Mutating a nanobody against a Peptococcus zinicin-like metallopeptidase

The starting design is a 112-residue nanobody (VHH) that rests all three of its CDR loops on a zinicin-like metallopeptidase from Peptococcus, possibly a single domain of that protein. The structures and binding effects described here are predicted by computation, not measured at the bench.

Target sequence: MAFPDIDEVQEMLEAACEEIPAAFYDELNLGIHLEPQVYLHPEGHGDLYILGQYSVSMIGSQISIYYGSFARVFAHADRAQVAREVRDTLLHEFRHHMEHRAGERDLEIEDELEMAAYHHEYAKRIGD

Starting design: EVQLVESGGGLVQAGGSLRLSCVASGITYLMGERAWYRQPPGNERDWVATISGRRTEYADSVKGRFTVSRDNAKNTLYLQMNSLEPEDTATYYCWDLPSGIWGQGTLVTVSS

Folding the sequences together gives this model.
């Protein structure tokens, strides 16, 4: 079995973090956590896994990435596919972070404008 | 168990440099907020520098002389202190926001 170990996935996550513009980390003061456990969806039947989660508490916001869930869902994927899925999961959780920040500032259409700016910045960095 | 251990303090002449380290164990996150504080003898703990994500911030009294950085692979936070002055004499503490844990501190003494 060639599924990457948690240290290898940590390296993939670190690489993905370097791609994220510095400003997107604003207010993500609890950071990005690679958790070893499997996280099952509470409304699933033991076969629906949560790969990542965005959480807000009184002291800040965090993103969690569940290594155990990746190992279950992508058990047969090659390393390149695992790296892509880690990156995609991280970006999905950053979208929630950006939506949360937009909601705290203003409830108008500002959220749609900020999401458009986020996608533009991301596409620009990938195009480099 | 979550622990922060500072090192690198010592006696240094004014104008000198020191590099402090804060090694974290039991913590495996990236890009969260960590900070340096210092407590001069007989005084309260004062904020020195913060790193969160890839942004750094500094107290006015140290800006331009001190640099905070981190090495995620080693779970280590650094404070590079240059152009040290006797007023920088203090016990320096590392603080981790996600865990709420403080280190034990490392003493820096700057002599004239």
């Amino acid at each position: 079995m060639a599924f990457p170990d948690i240290d290898e996935v940590q390296e993939m996550l670190e690489a993905a973090c370097e791609e994220i513009p510095a400003a997107f980390y604003d207010e993500l003061n609890l950071g990005i956590h690679l958790e070893p456990q499997v996280y099952l969806h509470p409304e699933g039947h033991g076969d629906l896994y949560i790969l990542g989660q965005y959480s807000v508490s009184m002291i800040g916001s965090q993103i969690s990435i569940y290594y155990g869930s990746f190992a279950r869902v992508f058990a047969h994927a090659d390393r390149a596919q695992v790296a892509r899925e880690v990156r995609d999961t991280l970006l999905h959780e950053f979208r929630h972070h950006m939506e949360h920040r937009a909601g705290e500032r203003d409830l108008e259409i500002e959220d749609e404008l900020e999401m458009a700016a986020y996608h533009h910045e991301y596409a620009k960095r990938i195009g480099d | 168990e979550v622990q922060l251990v500072e090192s690198g303090g010592g006696l240094v002449q004014a104008g000198g440099s020191l590099r402090l380290s804060c090694v974290a164990s039991g913590i495996t996150y990236l890009m969260g907020e960590r900070a340096w504080y210092r407590q001069p003898p007989g005084n309260e703990r004062d904020w020195v520098a913060t790193i969160s994500g890839r942004r750094t911030e500094y107290a006015d009294s140290v800006k331009g002389r001190f640099t905070v950085s981190r090495d995620n692979a080693k779970n280590t936070l650094y404070l590079q202190m240059n152009s040290l002055e006797p007023e920088d004499t203090a016990t320096y503490y590392c603080w981790d926001l996600p865990s709420g844990i403080w280190g034990q501190g490392t003493l820096v003494t700057v002599s004239s």

Residues are numbered sequentially along each chain, without an antibody numbering scheme. In CDR1, binder Tyr29 lies against target His33, binder Leu30 against target Leu13 and Glu14, and binder Met31 against target Tyr25. Backbone hydrogen bonds join binder Leu30 to target Ile32 and binder Glu33 to target Asn29. In CDR2, Arg54 and Arg55 form salt bridges with target Glu18 and Asp26, respectively. In CDR3, Leu97 and Pro98 cover target Leu30. Each variant mutates the running best, initially this design, and is compared with it.

The first variant, p.Glu33Trp, has a strongly negative predicted effect. Binder Glu33 sits against Asn29 in a target loop, and with tryptophan there, no reliable binding arrangement emerges. A bulky indole may be a poor replacement for a charged side chain at this polar spot.

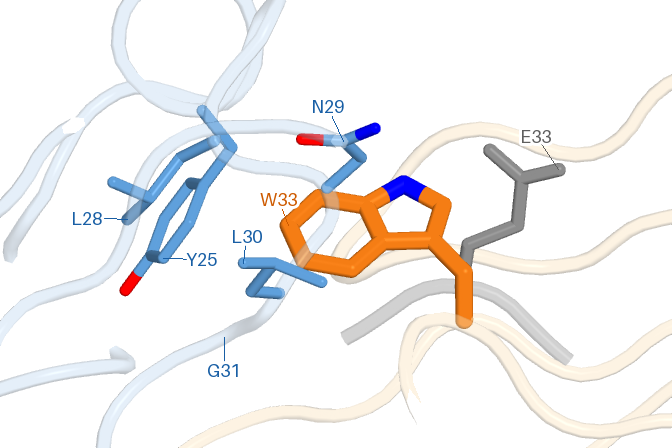
The p.Glu33Trp variant is laid onto the earlier design's pose near target Leu28, Asn29 and Leu30, with the old side chain gray, the new one orange and target residues blue. Throughout, dashed lines are the polar contacts of just the one model drawn; the text follows the consensus of the predictions, so the two can differ.

With p.Met31Phe, predicted binding is essentially unchanged. The ring keeps methionine's contact with target Tyr25 and extends to target Cys17, while binder Arg54 also meets Tyr25. This helical surface appears to accept either hydrophobic side chain, and the starting design remains the running best.

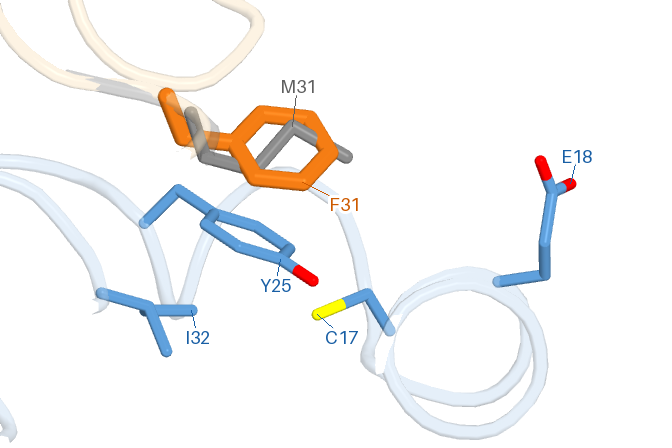
The p.Met31Phe mutation is shown with target Cys17, Glu18, Tyr25 and Ile32.

The calculation strongly disfavors p.Glu33Leu. The model again cannot place the binder with confidence, so the contact with target Asn29 is no longer assured. Leucine is much smaller than tryptophan, which suggests that bulk alone is not the difficulty and that glutamate's charge or polarity matters.

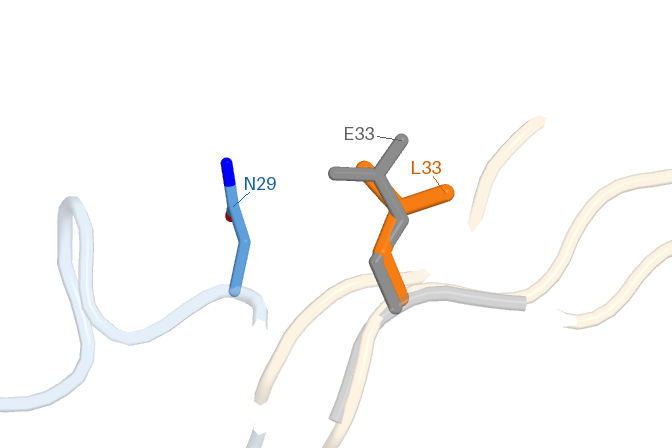
The p.Glu33Leu mutation is shown beside target Asn29.

For p.Met31Gly, predicted binding is reduced. Without a side chain, the position leaves target Tyr25 and only grazes target Gly31. The binder shifts, bringing its Leu30 to target Cys17 and its Arg54 to target Ala23 and Asp26. These contacts apparently do not make up for the lost hydrophobic packing.

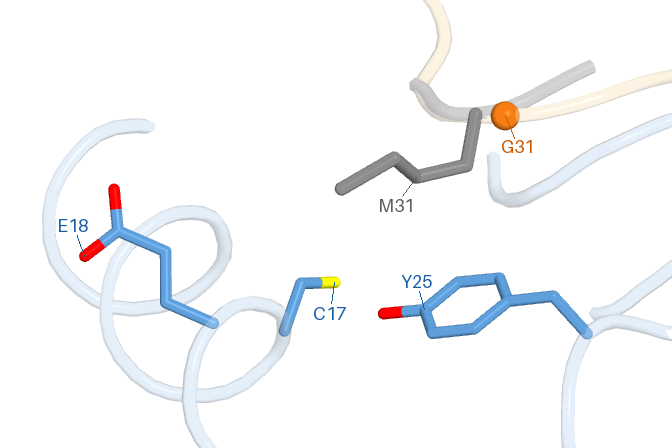
The p.Met31Gly mutation is shown with target Cys17, Glu18 and Tyr25.

The variant p.Gly32Asp + p.Arg54Ser is far inferior by the score. Binder Gly32 skims target residues 29 to 31, while Arg54 pairs with target Glu18 and hydrogen-bonds to the backbone of target Cys17 and Ile20. The variant yields no dependable pose. Aspartate may bring charge too close to the target loop, and serine lacks arginine's reach, but their effects cannot be separated.

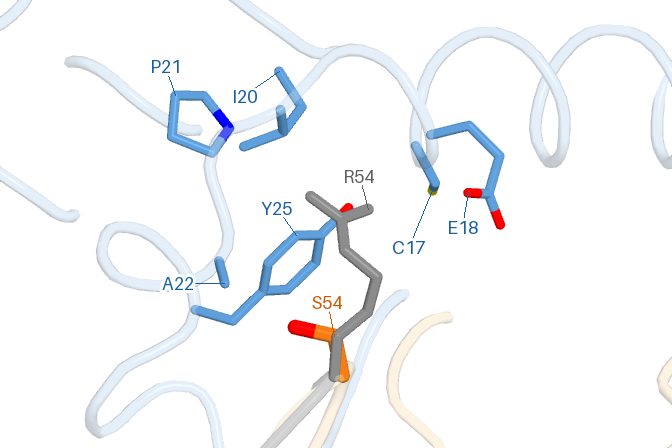
The p.Arg54Ser mutation, with the variant laid onto the earlier design's pose, is shown near target Cys17, Glu18, Ile20 and Ala22.

Combining p.Glu33Gln + p.Arg54Met greatly reduces predicted binding. Glutamine preserves the backbone hydrogen bond and packing with target Asn29. Methionine gives up arginine's salt bridge, lying instead on target Ala22 and Ala23 and making a backbone hydrogen bond to target Asp26. Both mutations remove a charge, and either could account for the decline.

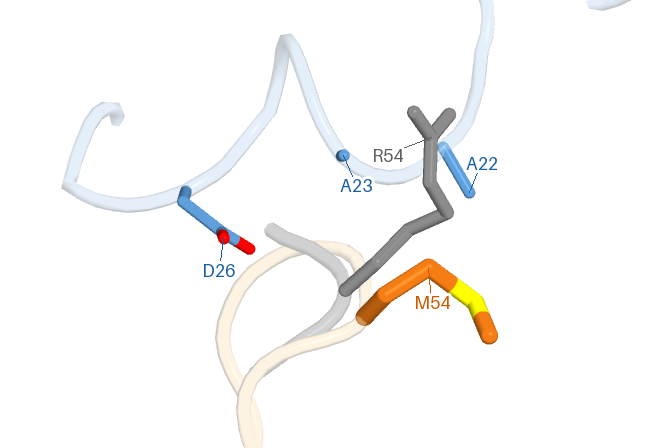
The p.Arg54Met mutation is shown with target Ala22, Ala23 and Asp26, the old binder laid onto the new pose.

The predicted effect of p.Arg55Lys + p.Glu57Lys is about neutral. Lys55 keeps the salt bridge with target Asp26, as one cation often can in place of another, and binder position 57 has no lasting target contact with either charge. Binder Arg54 adds a hydrogen bond to the backbone of target Glu18, but the running best stays the same.

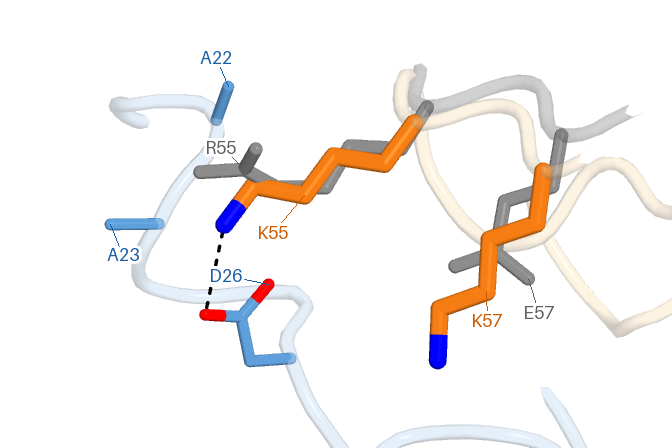
The p.Arg55Lys + p.Glu57Lys mutations are shown with target Ala22, Ala23 and Asp26.

Next, p.Tyr29Phe + p.Ser52Val is heavily disfavored. Phenylalanine retains tyrosine's contact with target His33 and adds target Leu30 and Gln62. Valine presses on target Asn29, which serine only brushes. The contacts do not explain the result, although each mutation removes a hydroxyl group.

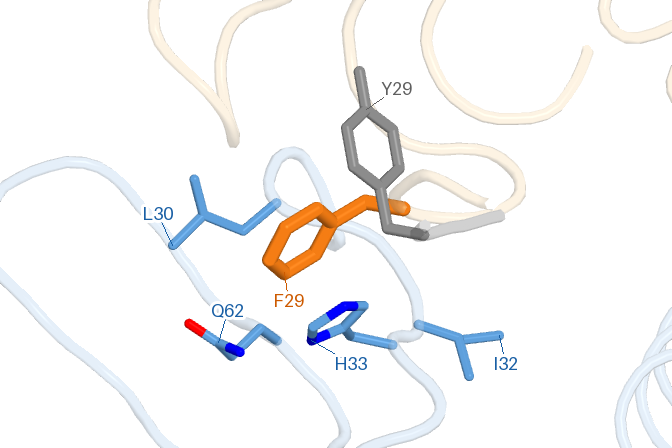
The p.Tyr29Phe mutation is shown with target Leu30, Ile32, His33 and Gln62.

With p.Gly100Gln, predicted binding is improved. Glycine at this CDR3 position makes no consistent target contact, whereas glutamine reaches Ile59 in a target loop. Its methylene groups can lie against isoleucine while its amide stays available to water, which may explain the gain. This variant becomes the running best.

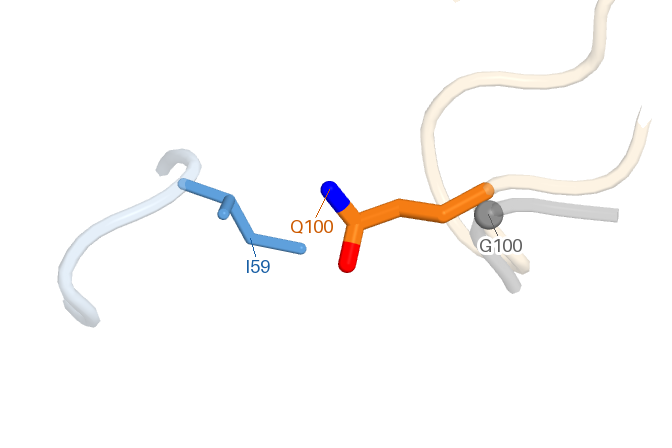
The p.Gly100Gln mutation is shown beside target Ile59.

On this background, p.Met31Leu + p.Pro98Phe scores about level. Leu31 adds target Cys17 to methionine's contact with Tyr25, and Phe98 adds target His33 to proline's contact with Leu30. The larger hydrophobic footprint brings no clear predicted benefit, and neither mutation is kept.

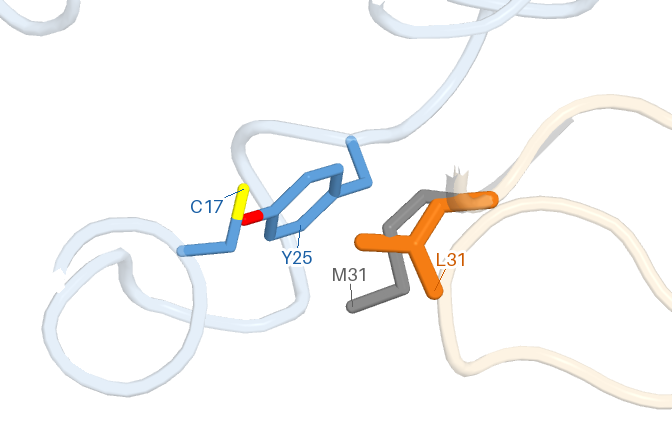
The p.Met31Leu mutation is shown with target Cys17 and Tyr25.

The predicted effect of p.Thr28Ser + p.Ser52Tyr is sharply negative. Binder Thr28 only loosely approaches target Gln10, Ile32 and Leu34, whereas Ser28 makes a backbone hydrogen bond with Leu34. Tyr52 trades serine's light contact with target Asn29 for equally light ones with target Tyr25, Asp26 and Glu27. Both variants that enlarge Ser52 fare poorly, hinting that a small polar residue suits it, though neither changes it alone.

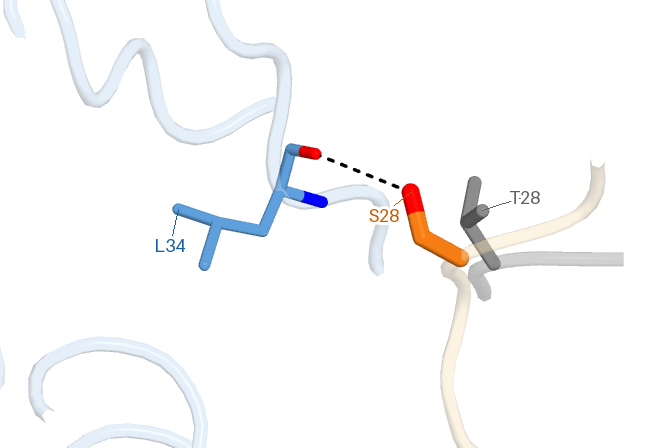
The p.Thr28Ser mutation is shown beside target Leu34.

The calculation favors p.Gly32Ala. Where glycine merely skims the target loop, alanine settles against target Leu30, and binder Arg54 gains a hydrogen bond to the backbone of target Glu18. The methyl group probably fills a small nonpolar gap and may also stiffen CDR1. Ala32 joins Gln100 in the running best.

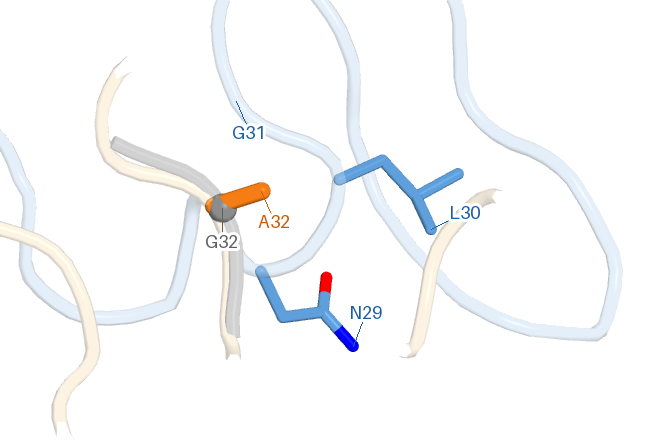
The p.Gly32Ala mutation is shown with target Asn29, Leu30 and Gly31.

For p.Tyr29Thr + p.Leu30Ile, predicted binding is much as before. Threonine largely surrenders tyrosine's contact with target His33. Isoleucine keeps leucine's contacts with target Leu13, Glu14 and Ile32 and adds Cys17, while binder Thr28 gains a backbone hydrogen bond to target Gln10. Gains and losses may cancel, and the pair is not carried forward.

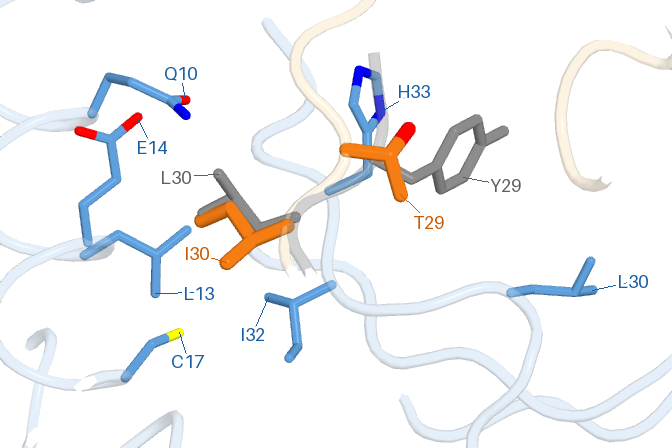
The p.Tyr29Thr + p.Leu30Ile mutations are shown with target Leu13, Glu14, Cys17, Ile32 and His33.

By the score, p.Glu33Arg + p.Arg55Asn is greatly inferior. Arg33 keeps the contacts with target Asn29 but reverses the charge. Asn55 replaces the salt bridge with hydrogen bonds to target Asp26 and the backbone of target Ala22. Binder Met31 and Ser52 also gain contacts, without rescuing the variant. The result fits a preference for glutamate at position 33, although the lost salt bridge may contribute.

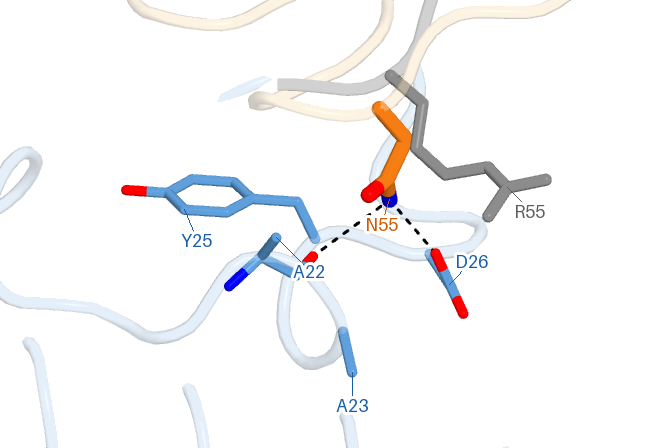
The p.Arg55Asn mutation is shown with target Ala22, Ala23, Tyr25 and Asp26.

Introducing p.Leu97Pro lowers predicted binding by a wide margin. Binder Leu97 rests on target Asn29 and Leu30, whereas proline keeps no regular contact with the target. Losing that hydrophobic cover is a likely cause, and proline's constrained backbone may also distort CDR3.

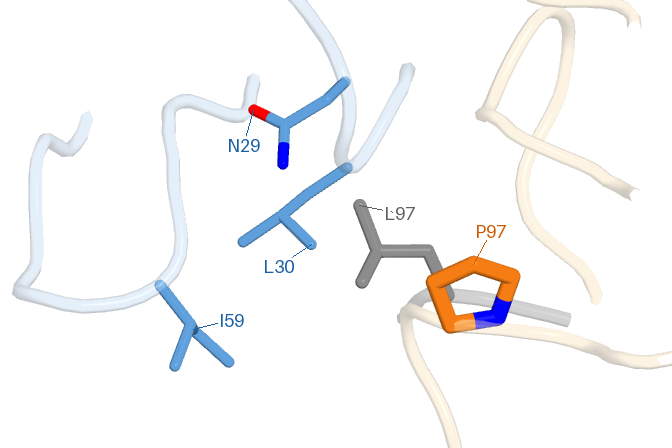
The p.Leu97Pro mutation is shown with target Asn29, Leu30 and Ile59.

The variant p.Met31Tyr + p.Arg54His is superior by the score. Tyr31 spans target Cys17 and Tyr25, where methionine meets only Tyr25. His54 gives up arginine's hydrogen bonds to the backbone of target Glu18 and Ile20, keeps target Ala22 and also lies against Tyr25. Binder Leu30 loses its contact with target Leu13. Two rings around target Tyr25 may provide a better fit, but neither mutation can be credited alone. Both enter the running best.

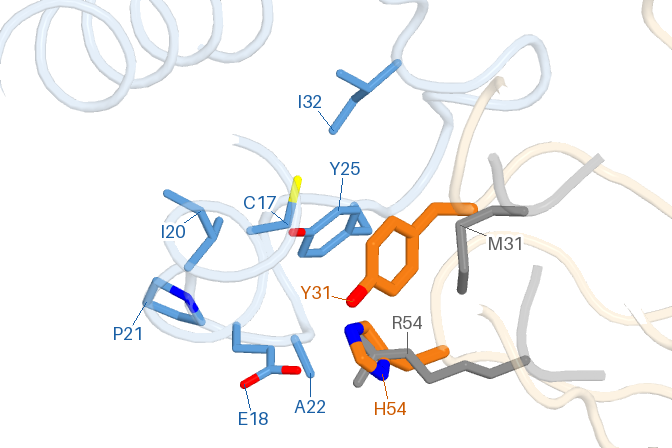
The p.Met31Tyr + p.Arg54His mutations are shown with target Cys17, Glu18, Ile20, Ala22 and Tyr25.

The best design overall is therefore p.Met31Tyr + p.Gly32Ala + p.Arg54His + p.Gly100Gln. Its predicted binding is far better than that of the starting design, and its interface is modelled with confidence.

Final design: EVQLVESGGGLVQAGGSLRLSCVASGITYLYAERAWYRQPPGNERDWVATISGHRTEYADSVKGRFTVSRDNAKNTLYLQMNSLEPEDTATYYCWDLPSQIWGQGTLVTVSS

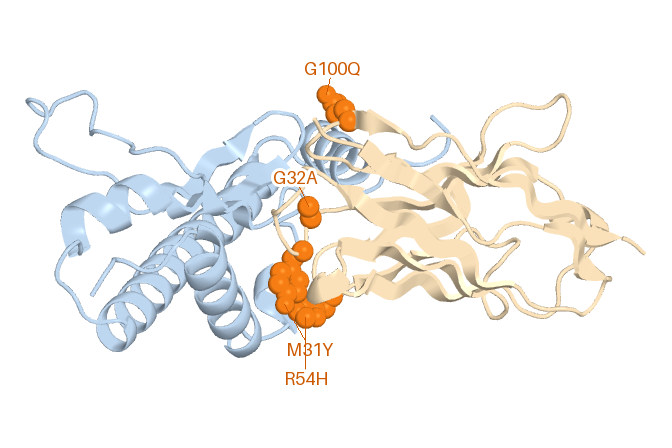
The whole final complex is shown with the target pale blue, the binder pale orange and the side chains that differ from the start as orange spheres.

Against this target, the predictions favor a binder whose CDR1 hydrogen-bonds through its backbone to target Ile32 and Asn29, with hydrophobic side chains covering the surface nearby. Binder position 30 suits leucine or isoleucine against target Glu14, and position 31 needs a sizeable side chain against target Tyr25, with Tyr31 and His54 the best pairing tried. Target Leu30 is well served by a small alanine at binder position 32, together with Leu97 and Pro98. Gln100 is also favored, although its contact with target Ile59 is not among those of the final model.

The predictions favor keeping binder Glu33, since every variant that replaces it falls steeply, even when its contacts survive. They argue against glycine at position 31 and proline at 97. More tentatively, because the evidence comes from paired mutations, they disfavor aspartate at 32, a larger residue at 52, serine or methionine at 54, and loss of the positive charge at 55. Extra contacts alone do not reliably improve predicted binding.